Designing a minibinder against a YchJ-like domain

A tryptophan, held in a loop next to a group of strands, is the landmark of this binding site. The target is a YchJ-like middle NTF2-like domain-containing protein from Alteromonadaceae, and the binder is a helical miniprotein of 88 residues.

Target sequence: MQCPCRSGQLYSTCCGRFIQQSEIPSCPQSLMRSRYTAFALADGQYLFHSWHESTRPDLGSLDLTDDPQHWIGLQILGHKLSDEQHGEVEFIAYSCVGGALYQLRERSDFLCEQGKWYYVSGDIHPQSGKIKNAANLPCPCLSGKKFKKCCARLD

Starting binder sequence: MKLSEEEIEELEEQLSQIMRMSPGSFARTKFSKDERYEIAQEMVELFEQGADEDDFMEAFGDVFTDNQAKFYYIMLKNIKDDFEEDDQ

Co-folded model of the target and the binder:
């Protein structure tokens, strides 16, 4: 299957490497993509173990199967390392709920400890929210179809 | 201020969906669906009472950082402003 993170790669050669634990993400961006994919696949175990202990929810809180979310797109806006142990990624993630389109724009902080990157926290950008008049926009899944003819129909 | 039932439901829904998309902003135990809706209800009640940005930071400081509480206040204000424009 194509990777949910929209890298253009197959899941097995992209985020699947990290989620199935055959490799460790080498940078904040690859970790962020893998966490997005874990949300899309409702993989609470991966989310828990990739979350920095200082901010991590209880594992039971990460059971996403009883309230599944339809993640349909991801756009990386930027990333940087402020030093060897600190990084950040800014992105827009898209979800579809009952035919409505939501976007989350977040700047996420990451910390490297003992050679492993962890998600710490994020600041939500004010443009986040329900997108008005989304029907005729290009679908964020990059199918080339309008939202109303694509992901809006699957909810 | 006074919001209709439909407006209250819309505010609660939009808050809950953004909280669900960004769970890293929550306190460790506040990520479940029921807890998201409970917090969303509390936010809308406080907003309807005329609370401002500082009131949100004080009320939700045990769950959210100041920046996160500020975001949710701004989100509610923007959605409420859209209700008024659509009624015009």
């Amino acid at each position: 299957m194509q990777c949910p993170c929209r890298s253009g790669q197959l899941y097995s050669t992209c985020c699947g490497r990290f989620i199935q634990q055959s490799e460790i993400p080498s940078c904040p961006q690859s970790l962020m993509r893998s966490r997005y994919t874990a949300f899309a696949l409702a993989d609470g175990q991966y989310l828990f173990h990739s979350w920095h202990e200082s901010t991590r929810p209880d594992l039971g809180s990460l059971d996403l199967t009883d309230d599944p979310q339809h993640w349909i797109g991801l756009q990386i806006l930027g990333h940087k390392l402020s030093d060897e142990q600190h990084g950040e990624v800014e992105f827009i993630a898209y979800s579809c709920v009952g035919g409505a389109l939501y976007q989350l724009r977040e700047r996420s902080d990451f910390l490297c400890e003992q050679g492993k990157w962890y998600y710490v926290s994020g600041d939500i950008h004010p443009q986040s929210g329900k997108i008005k008049n989304a029907a005729n926009l290009p679908c964020p899944c990059l199918s080339g179809k309008k939202f109303k003819k694509c992901c809006a129909r699957l909810d | 201020m006074k919001l209709s039932e439909e407006e209250i439901e819309e505010l609660e829904e939009q808050l809950s969906q953004i909280m669900r998309m960004s769970p890293g902003s929550f306190a460790r135990t506040k990520f479940s669906k029921d807890e998201r809706y409970e917090i969303a209800q509390e936010m809308v009640e406080l907003f309807e009472q005329g609370a401002d940005e500082d009131d949100f930071m004080e009320a939700f400081g045990d769950v959210f950082t100041d920046n996160q509480a500020k975001f949710y206040y701004i989100m509610l204000k923007n959605i409420k402003d859209d209700f008024e424009e659509d009624d015009q």

All structures and binding changes here are computed, and none is measured in the lab. Each trial mutates the binder and is compared with the baseline, the best design so far.

Trial 1. Phe71, in the binder's fourth helix, packs against the target's Ile124, His125, Pro126 and Ser128. What happens with alanine in place of Phe71?

Result: The modelled interface improves, and Ala71 enters the baseline. Alanine still touches the target's Ile124 and Pro126. The binder's Met75 now reaches the target's Pro126 and Ser128, and the backbone of binder Gly24 hydrogen-bonds to target Tyr119. Removing the ring probably lets neighboring residues settle closer.

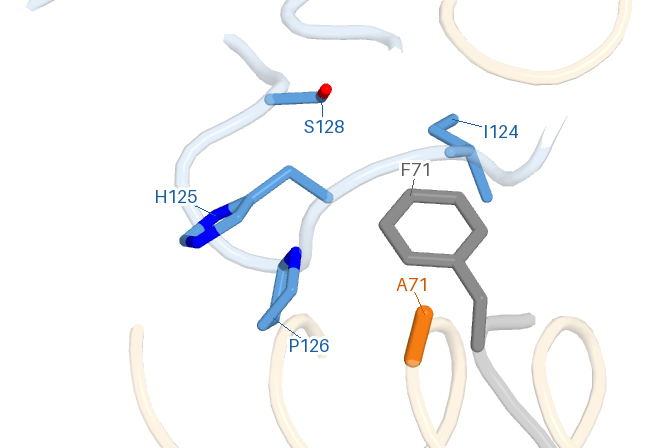
Alanine in place of Phe71 beside target Ile124, His125, Pro126 and Ser128, with the old side chain gray, the new one orange and the target's residues blue. The close-ups each come from a single predicted structure, whose polar contacts are dashed; only those that persist from model to model count as bonds in the text.

Trial 2. Asp86, near the end of the fourth helix, forms a salt bridge with the target's Lys132. How does tryptophan in place of Asp86 fare?

Result: Predicted binding is about the same, and the baseline stands. Tryptophan finds no lasting partner, and the neighboring Glu85 also loses its bridge to target Lys132. These charge pairs seem to contribute little.

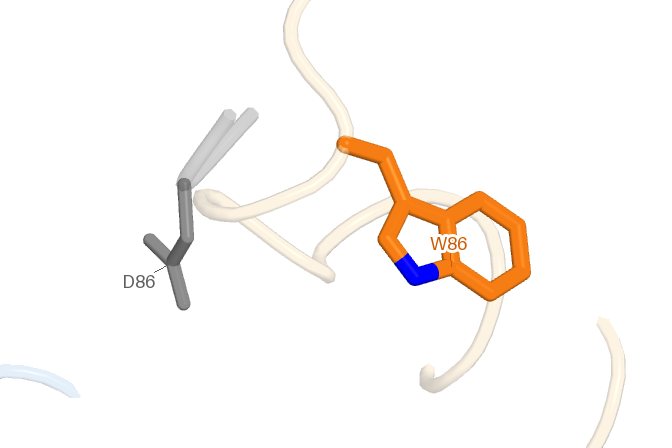
Tryptophan in place of Asp86, with the old binder laid onto the new pose and no target residue near enough to draw.

Trial 3. In the first helix, Gln14 lies against the target's Tyr102 and Lys130, and Ile18 against its Ser128 and Gly129. What follows from tyrosine in place of Gln14 and leucine in place of Ile18?

Result: The pair is strongly disfavored by the calculation and is dropped. The binder cannot be placed with confidence, so its new contacts are unknown. Crowding by the ring or a poor fit of leucine is conceivable, but the two cannot be separated.

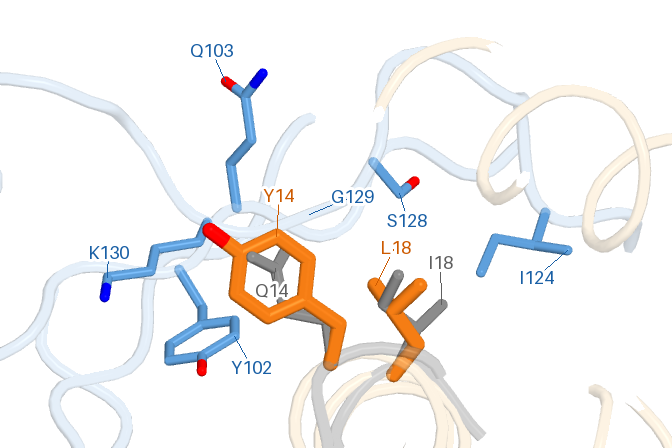
Tyrosine in place of Gln14 and leucine in place of Ile18, with target Tyr102, Ile124, Ser128, Gly129 and Lys130.

Trial 4. Asp82, in the fourth helix, only grazes the target's Lys132. What does asparagine in place of Asp82 do?

Result: The calculation registers little difference, so Asp82 stays. Asn82 makes a backbone hydrogen bond to target Lys132, while binder Gly24, Ala71 and Glu85 each lose a contact. The negative charge here appears dispensable.

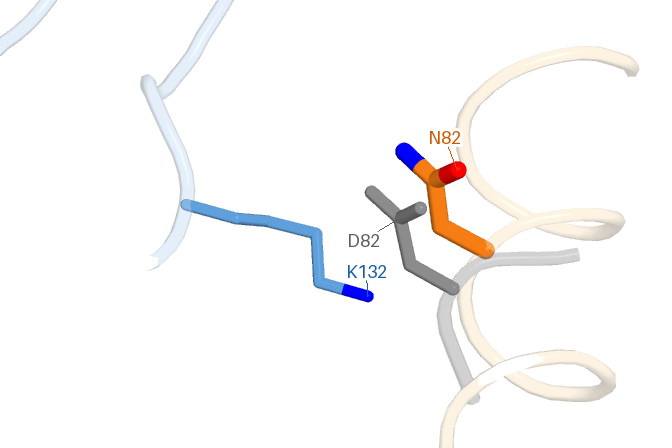
Asparagine in place of Asp82, with target Lys132.

Trial 5. Met21, in the first helix, nestles among the target's Trp71, Ser95, Tyr102, Gln103 and Leu104, while the binder's Glu85 pairs with target Lys132. What is the effect of histidine in place of Met21 and aspartate in place of Glu85?

Result: The modelled interface deteriorates, and neither mutation is kept. His21 touches the target's Trp71 and hydrogen-bonds to its Gln69, but leaves the strand residues. Asp85 scarcely reaches target Lys132. A polar ring may be a poor substitute for flexible, nonpolar methionine, though this trial does not isolate it.

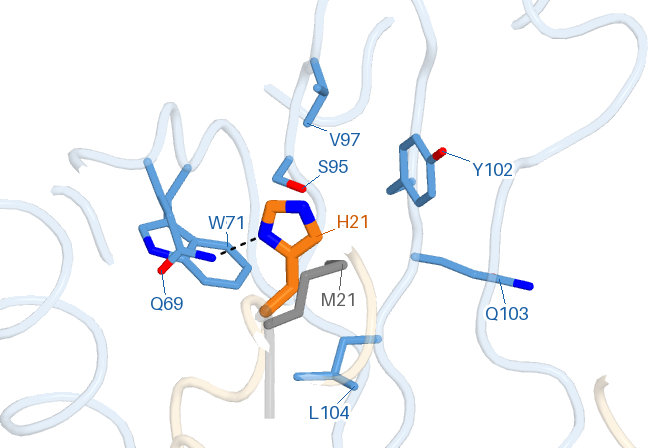
Histidine in place of Met21, with target Gln69, Trp71, Ser95, Tyr102 and Leu104.

Trial 6. Arg20, in the first helix, lies against the target's Asp67 and Gln69, with a salt bridge to Asp67 and a hydrogen bond to the target's Pro68 backbone. Binder Glu85 pairs with target Lys132. What comes of methionine in place of Arg20 and alanine in place of Glu85?

Result: Binding is predicted to hold roughly level, and the baseline is unchanged. Met20 simply rests on target Asp67, and Ala85 has no stable contact. New hydrogen bonds from binder Gln14 and Gln17 may compensate, or the lost salt bridges may be worth little.

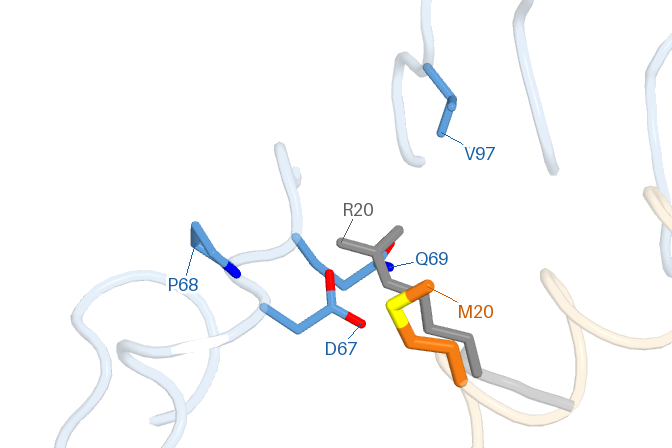
Methionine in place of Arg20, with target Asp67, Pro68 and Gln69.

Trial 7. Arg20 engages the target's loop from Asp67 to Gln69, while Asn78, in the fourth helix, just brushes target Pro126. How does the design respond to alanine in place of Arg20 and arginine in place of Asn78?

Result: The pair is predicted to boost binding, and both mutations join the baseline. Ala20 hardly contacts the target. Arg78 hydrogen-bonds to the target's backbone at Pro126 and Ser128 and packs against its Gln127. Binder Gln14 and Gln17 gain hydrogen bonds to the target's Lys130 backbone and Gln69, respectively. Longer reach at position 78 and less bulk at position 20 could both help, and neither can take sole credit.

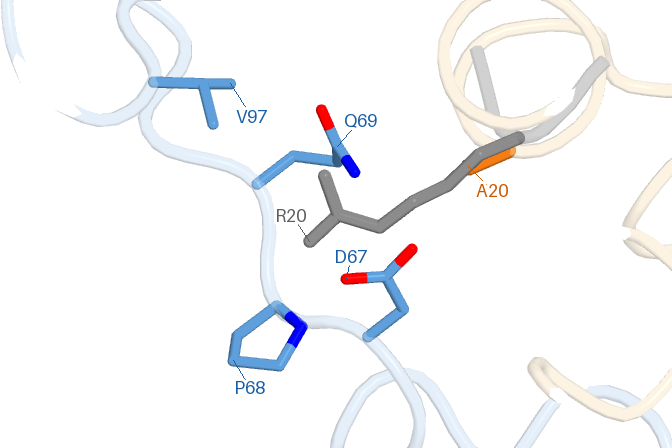
Alanine in place of Arg20, with target Asp67, Pro68 and Gln69.

Trial 8. In the first helix, Glu13 skims the target's Tyr102, while Gln14 packs on its Tyr102 and Lys130 and bonds to the Lys130 backbone. What about arginine in place of Glu13 and proline in place of Gln14?

Result: This combination is predicted to weaken binding and is set aside. Both new residues only graze target Tyr102, and binder Glu10 loses its salt bridge to target Lys130. Proline lacks glutamine's hydrogen-bonding groups and tends to distort helices, a plausible cause, although arginine may share the blame.

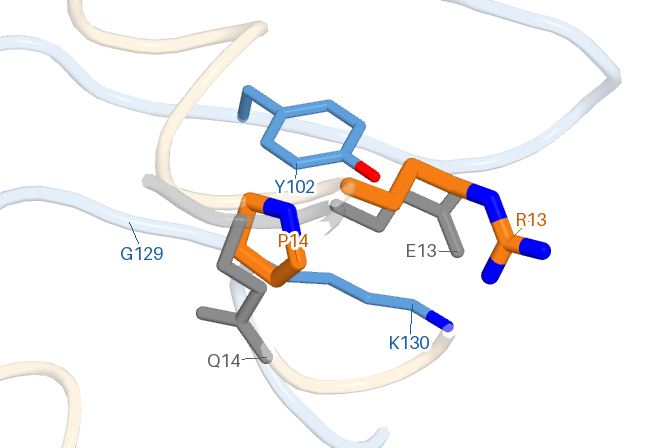
Proline in place of Gln14 and arginine in place of Glu13, with target Tyr102, Gly129 and Lys130.

Trial 9. Ala20 makes only faint contact with the target's Asp67 and Gln69. What changes with lysine in place of Ala20?

Result: The modelled interface is about as good as before, and Ala20 remains. Lysine hydrogen-bonds to both target residues and forms a salt bridge with Asp67, but binder Lys33 loses its own hold on that aspartate. One lysine may merely replace the other.

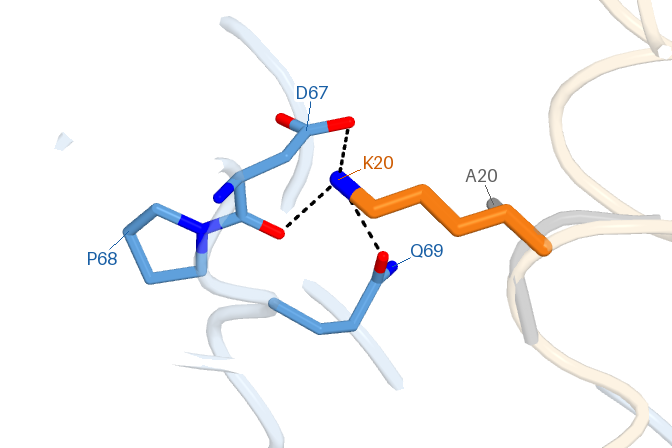
Lysine in place of Ala20, with target Asp67, Pro68 and Gln69.

Trial 10. Lys33, in the second helix, forms a salt bridge with the target's Asp67, and binder Arg78 holds the target's loop from Pro126 to Ser128. What do glutamine in place of Lys33 and tyrosine in place of Arg78 bring?

Result: The calculation has no real preference, so the baseline stays. Gln33 nearly lets go of target Asp67, and Tyr78 packs on target Pro126 and Gln127 without arginine's hydrogen bonds. A flat ring against proline may serve equally well.

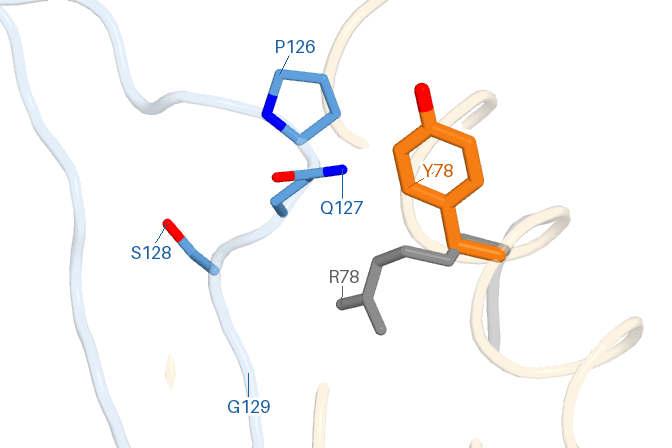
Tyrosine in place of Arg78, with target Pro126, Gln127 and Ser128.

Trial 11. Met75, in the fourth helix, rests on the target's Pro126 and Ser128. How is tyrosine in place of Met75 received?

Result: Binding is predicted to diminish sharply, and Met75 is retained. Tyrosine leaves target Pro126, lies against target Ser128 and Gly129, and bonds to the target's Lys130 backbone. Binder Gln14 loses its bond to that backbone, and binder Lys33 loses its salt bridge. The rigid ring probably fits badly here and disturbs existing contacts.

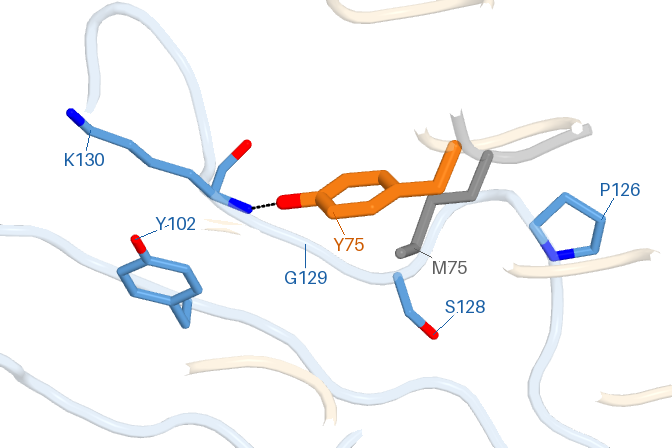
Tyrosine in place of Met75, with target Pro126, Ser128, Gly129 and Lys130.

Trial 12. Met21 spans the target's Trp71 and its strand residues Ser95, Tyr102, Gln103 and Leu104. What happens with tyrosine in place of Met21?

Result: The mutation is disfavored by the calculation and discarded. Tyrosine keeps the target's Trp71 and Leu104 but loses its Ser95, Tyr102 and Gln103. It hydrogen-bonds to target Gln69, while binder Gln17 stops doing so. Histidine shifts similarly, suggesting that these rings cannot follow the surface as methionine does.

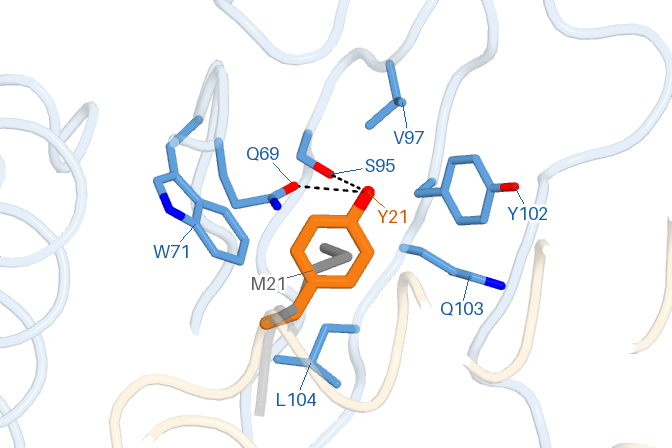
Tyrosine in place of Met21, with target Gln69, Trp71, Ser95, Tyr102 and Leu104.

Trial 13. Ser32, in the loop before the second helix, has no lasting contact with the target. What is the effect of histidine in place of Ser32?

Result: Predicted binding hardly moves, and Ser32 stays. Histidine finds no partner either, so this side chain probably lies outside the working interface.

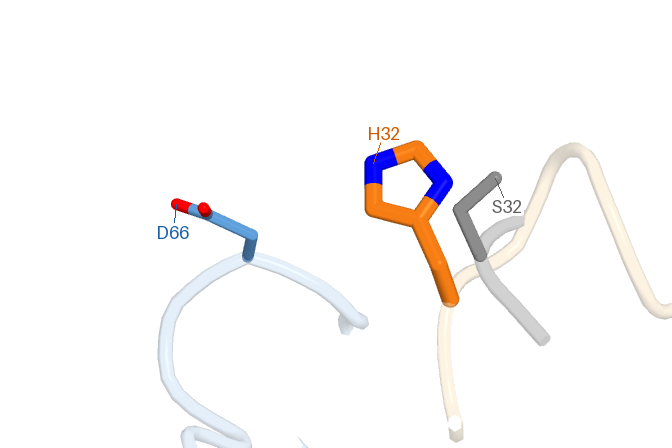
Histidine in place of Ser32, with target Asp66.

Trial 14. Arg36, in the second helix, makes a salt bridge with the target's Asp67. How does tyrosine in place of Arg36 compare?

Result: The two come out about even in the calculation, and the baseline keeps Arg36. Tyrosine makes no steady contact, and a few contacts shift elsewhere. With binder Lys33 still paired to target Asp67, the arginine may be redundant.

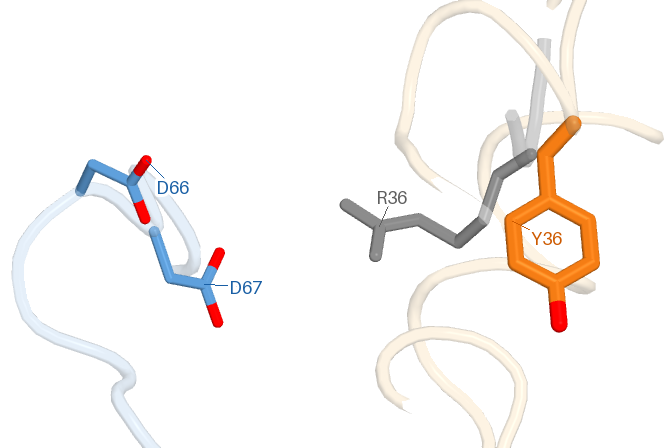
Tyrosine in place of Arg36, with target Asp66 and Asp67.

Trial 15. In the first helix, Glu10 pairs with the target's Lys130, and Ile18 packs against its Ser128 and Gly129. What follows from aspartate in place of Glu10 and leucine in place of Ile18?

Result: The modelled interface deteriorates, so both are dropped. The new residues keep the same partners, and although binder Lys33 loses its salt bridge, the contacts offer no clear explanation. Leu18 also appears in trial 3, which casts suspicion on it, but it is never tested alone.

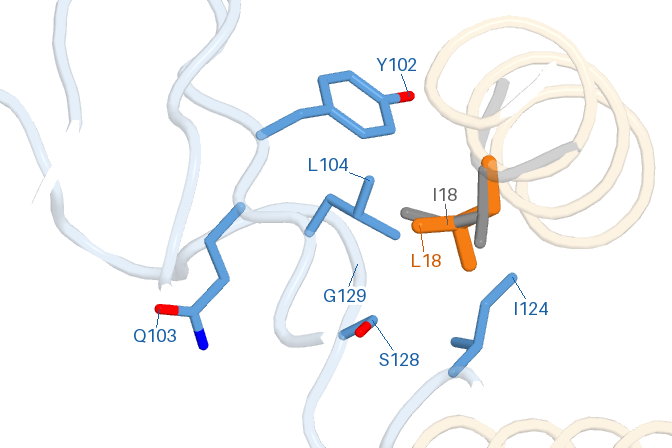
Leucine in place of Ile18, with target Ile124, Ser128 and Gly129.

Trial 16. Arg78 lies along the target's Gln127 and bonds to its backbone at Pro126 and Ser128. What does phenylalanine in place of Arg78 do?

Result: Binding is predicted to be much the same, and Arg78 remains. Phenylalanine packs on target Pro126 and Gln127, just as tyrosine does. Covering this loop apparently matters more than charge or hydrogen bonding.

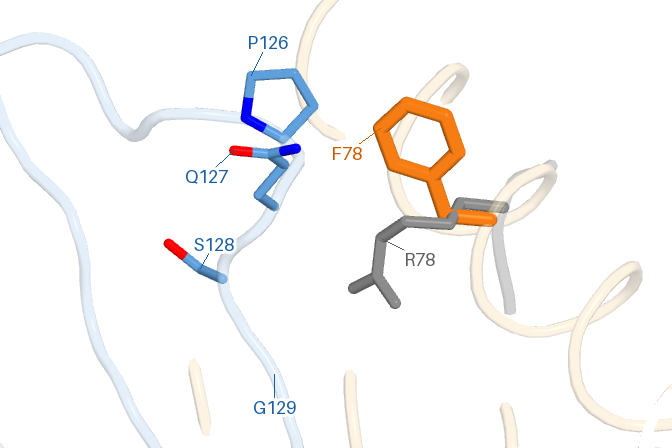
Phenylalanine in place of Arg78, with target Pro126, Gln127 and Ser128.

Trial 17. Gln68, in the fourth helix, hydrogen-bonds to the backbone of the target's Gly122. What comes of asparagine in place of Gln68?

Result: The mutation is predicted to strengthen binding and is carried forward. Asn68 keeps that bond, adds one to the target's Ile124 backbone, and packs against Ile124. Binder Arg28 also gains a bond to the target's Leu64 backbone. The shorter side chain probably positions its amide better along the strand's edge.

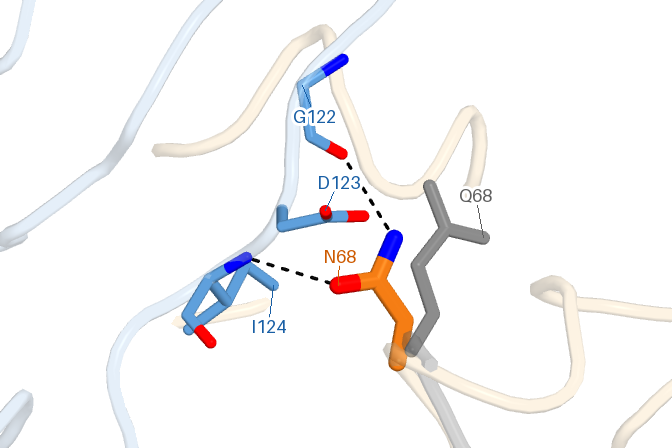
Asparagine in place of Gln68, with target Gly122, Asp123 and Ile124.

The best design overall carries Ala20, Asn68, Ala71 and Arg78. Its modelled interface is confident and far better than that of the starting binder.

Final binder sequence: MKLSEEEIEELEEQLSQIMAMSPGSFARTKFSKDERYEIAQEMVELFEQGADEDDFMEAFGDVFTDNNAKAYYIMLKRIKDDFEEDDQ

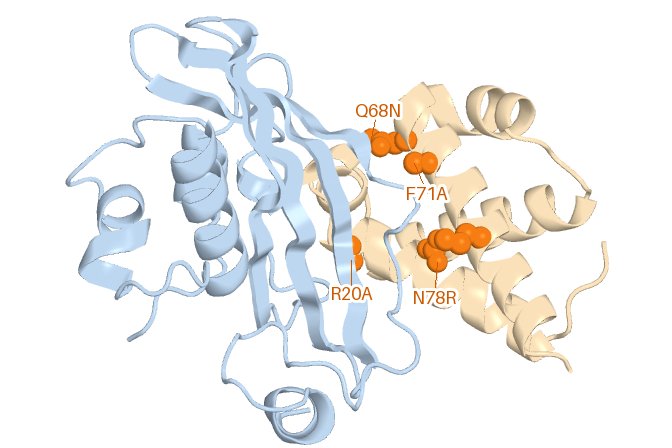
The final complex, with the target pale blue, the binder pale orange and the side chains that differ from the start shown as orange spheres.

The predictions favor a flexible, nonpolar methionine at binder position 21, against the target's Trp71 and the strands bearing Tyr102 and Leu104. Next to it, binder Ser22 bonds to target Glu106, and binder Pro23 packs on target Phe39, Trp51 and Tyr119, though neither is varied. Along the target's stretch from Gly122 to Ser128, the calculation prefers a short amide at binder position 68, a small side chain at 71 and methionine at 75. At 78, arginine and aromatic rings do about equally well.

The predictions argue against tyrosine at binder positions 21 and 75, and against phenylalanine at 71. They also favor leaving the binder's Glu10, Gln14 and Ile18 as they are, although that evidence comes only from paired mutations. Adding or removing a salt bridge to the target's Asp67 or Lys132 generally makes little predicted difference, so close fit appears to count for more here than extra charge pairs.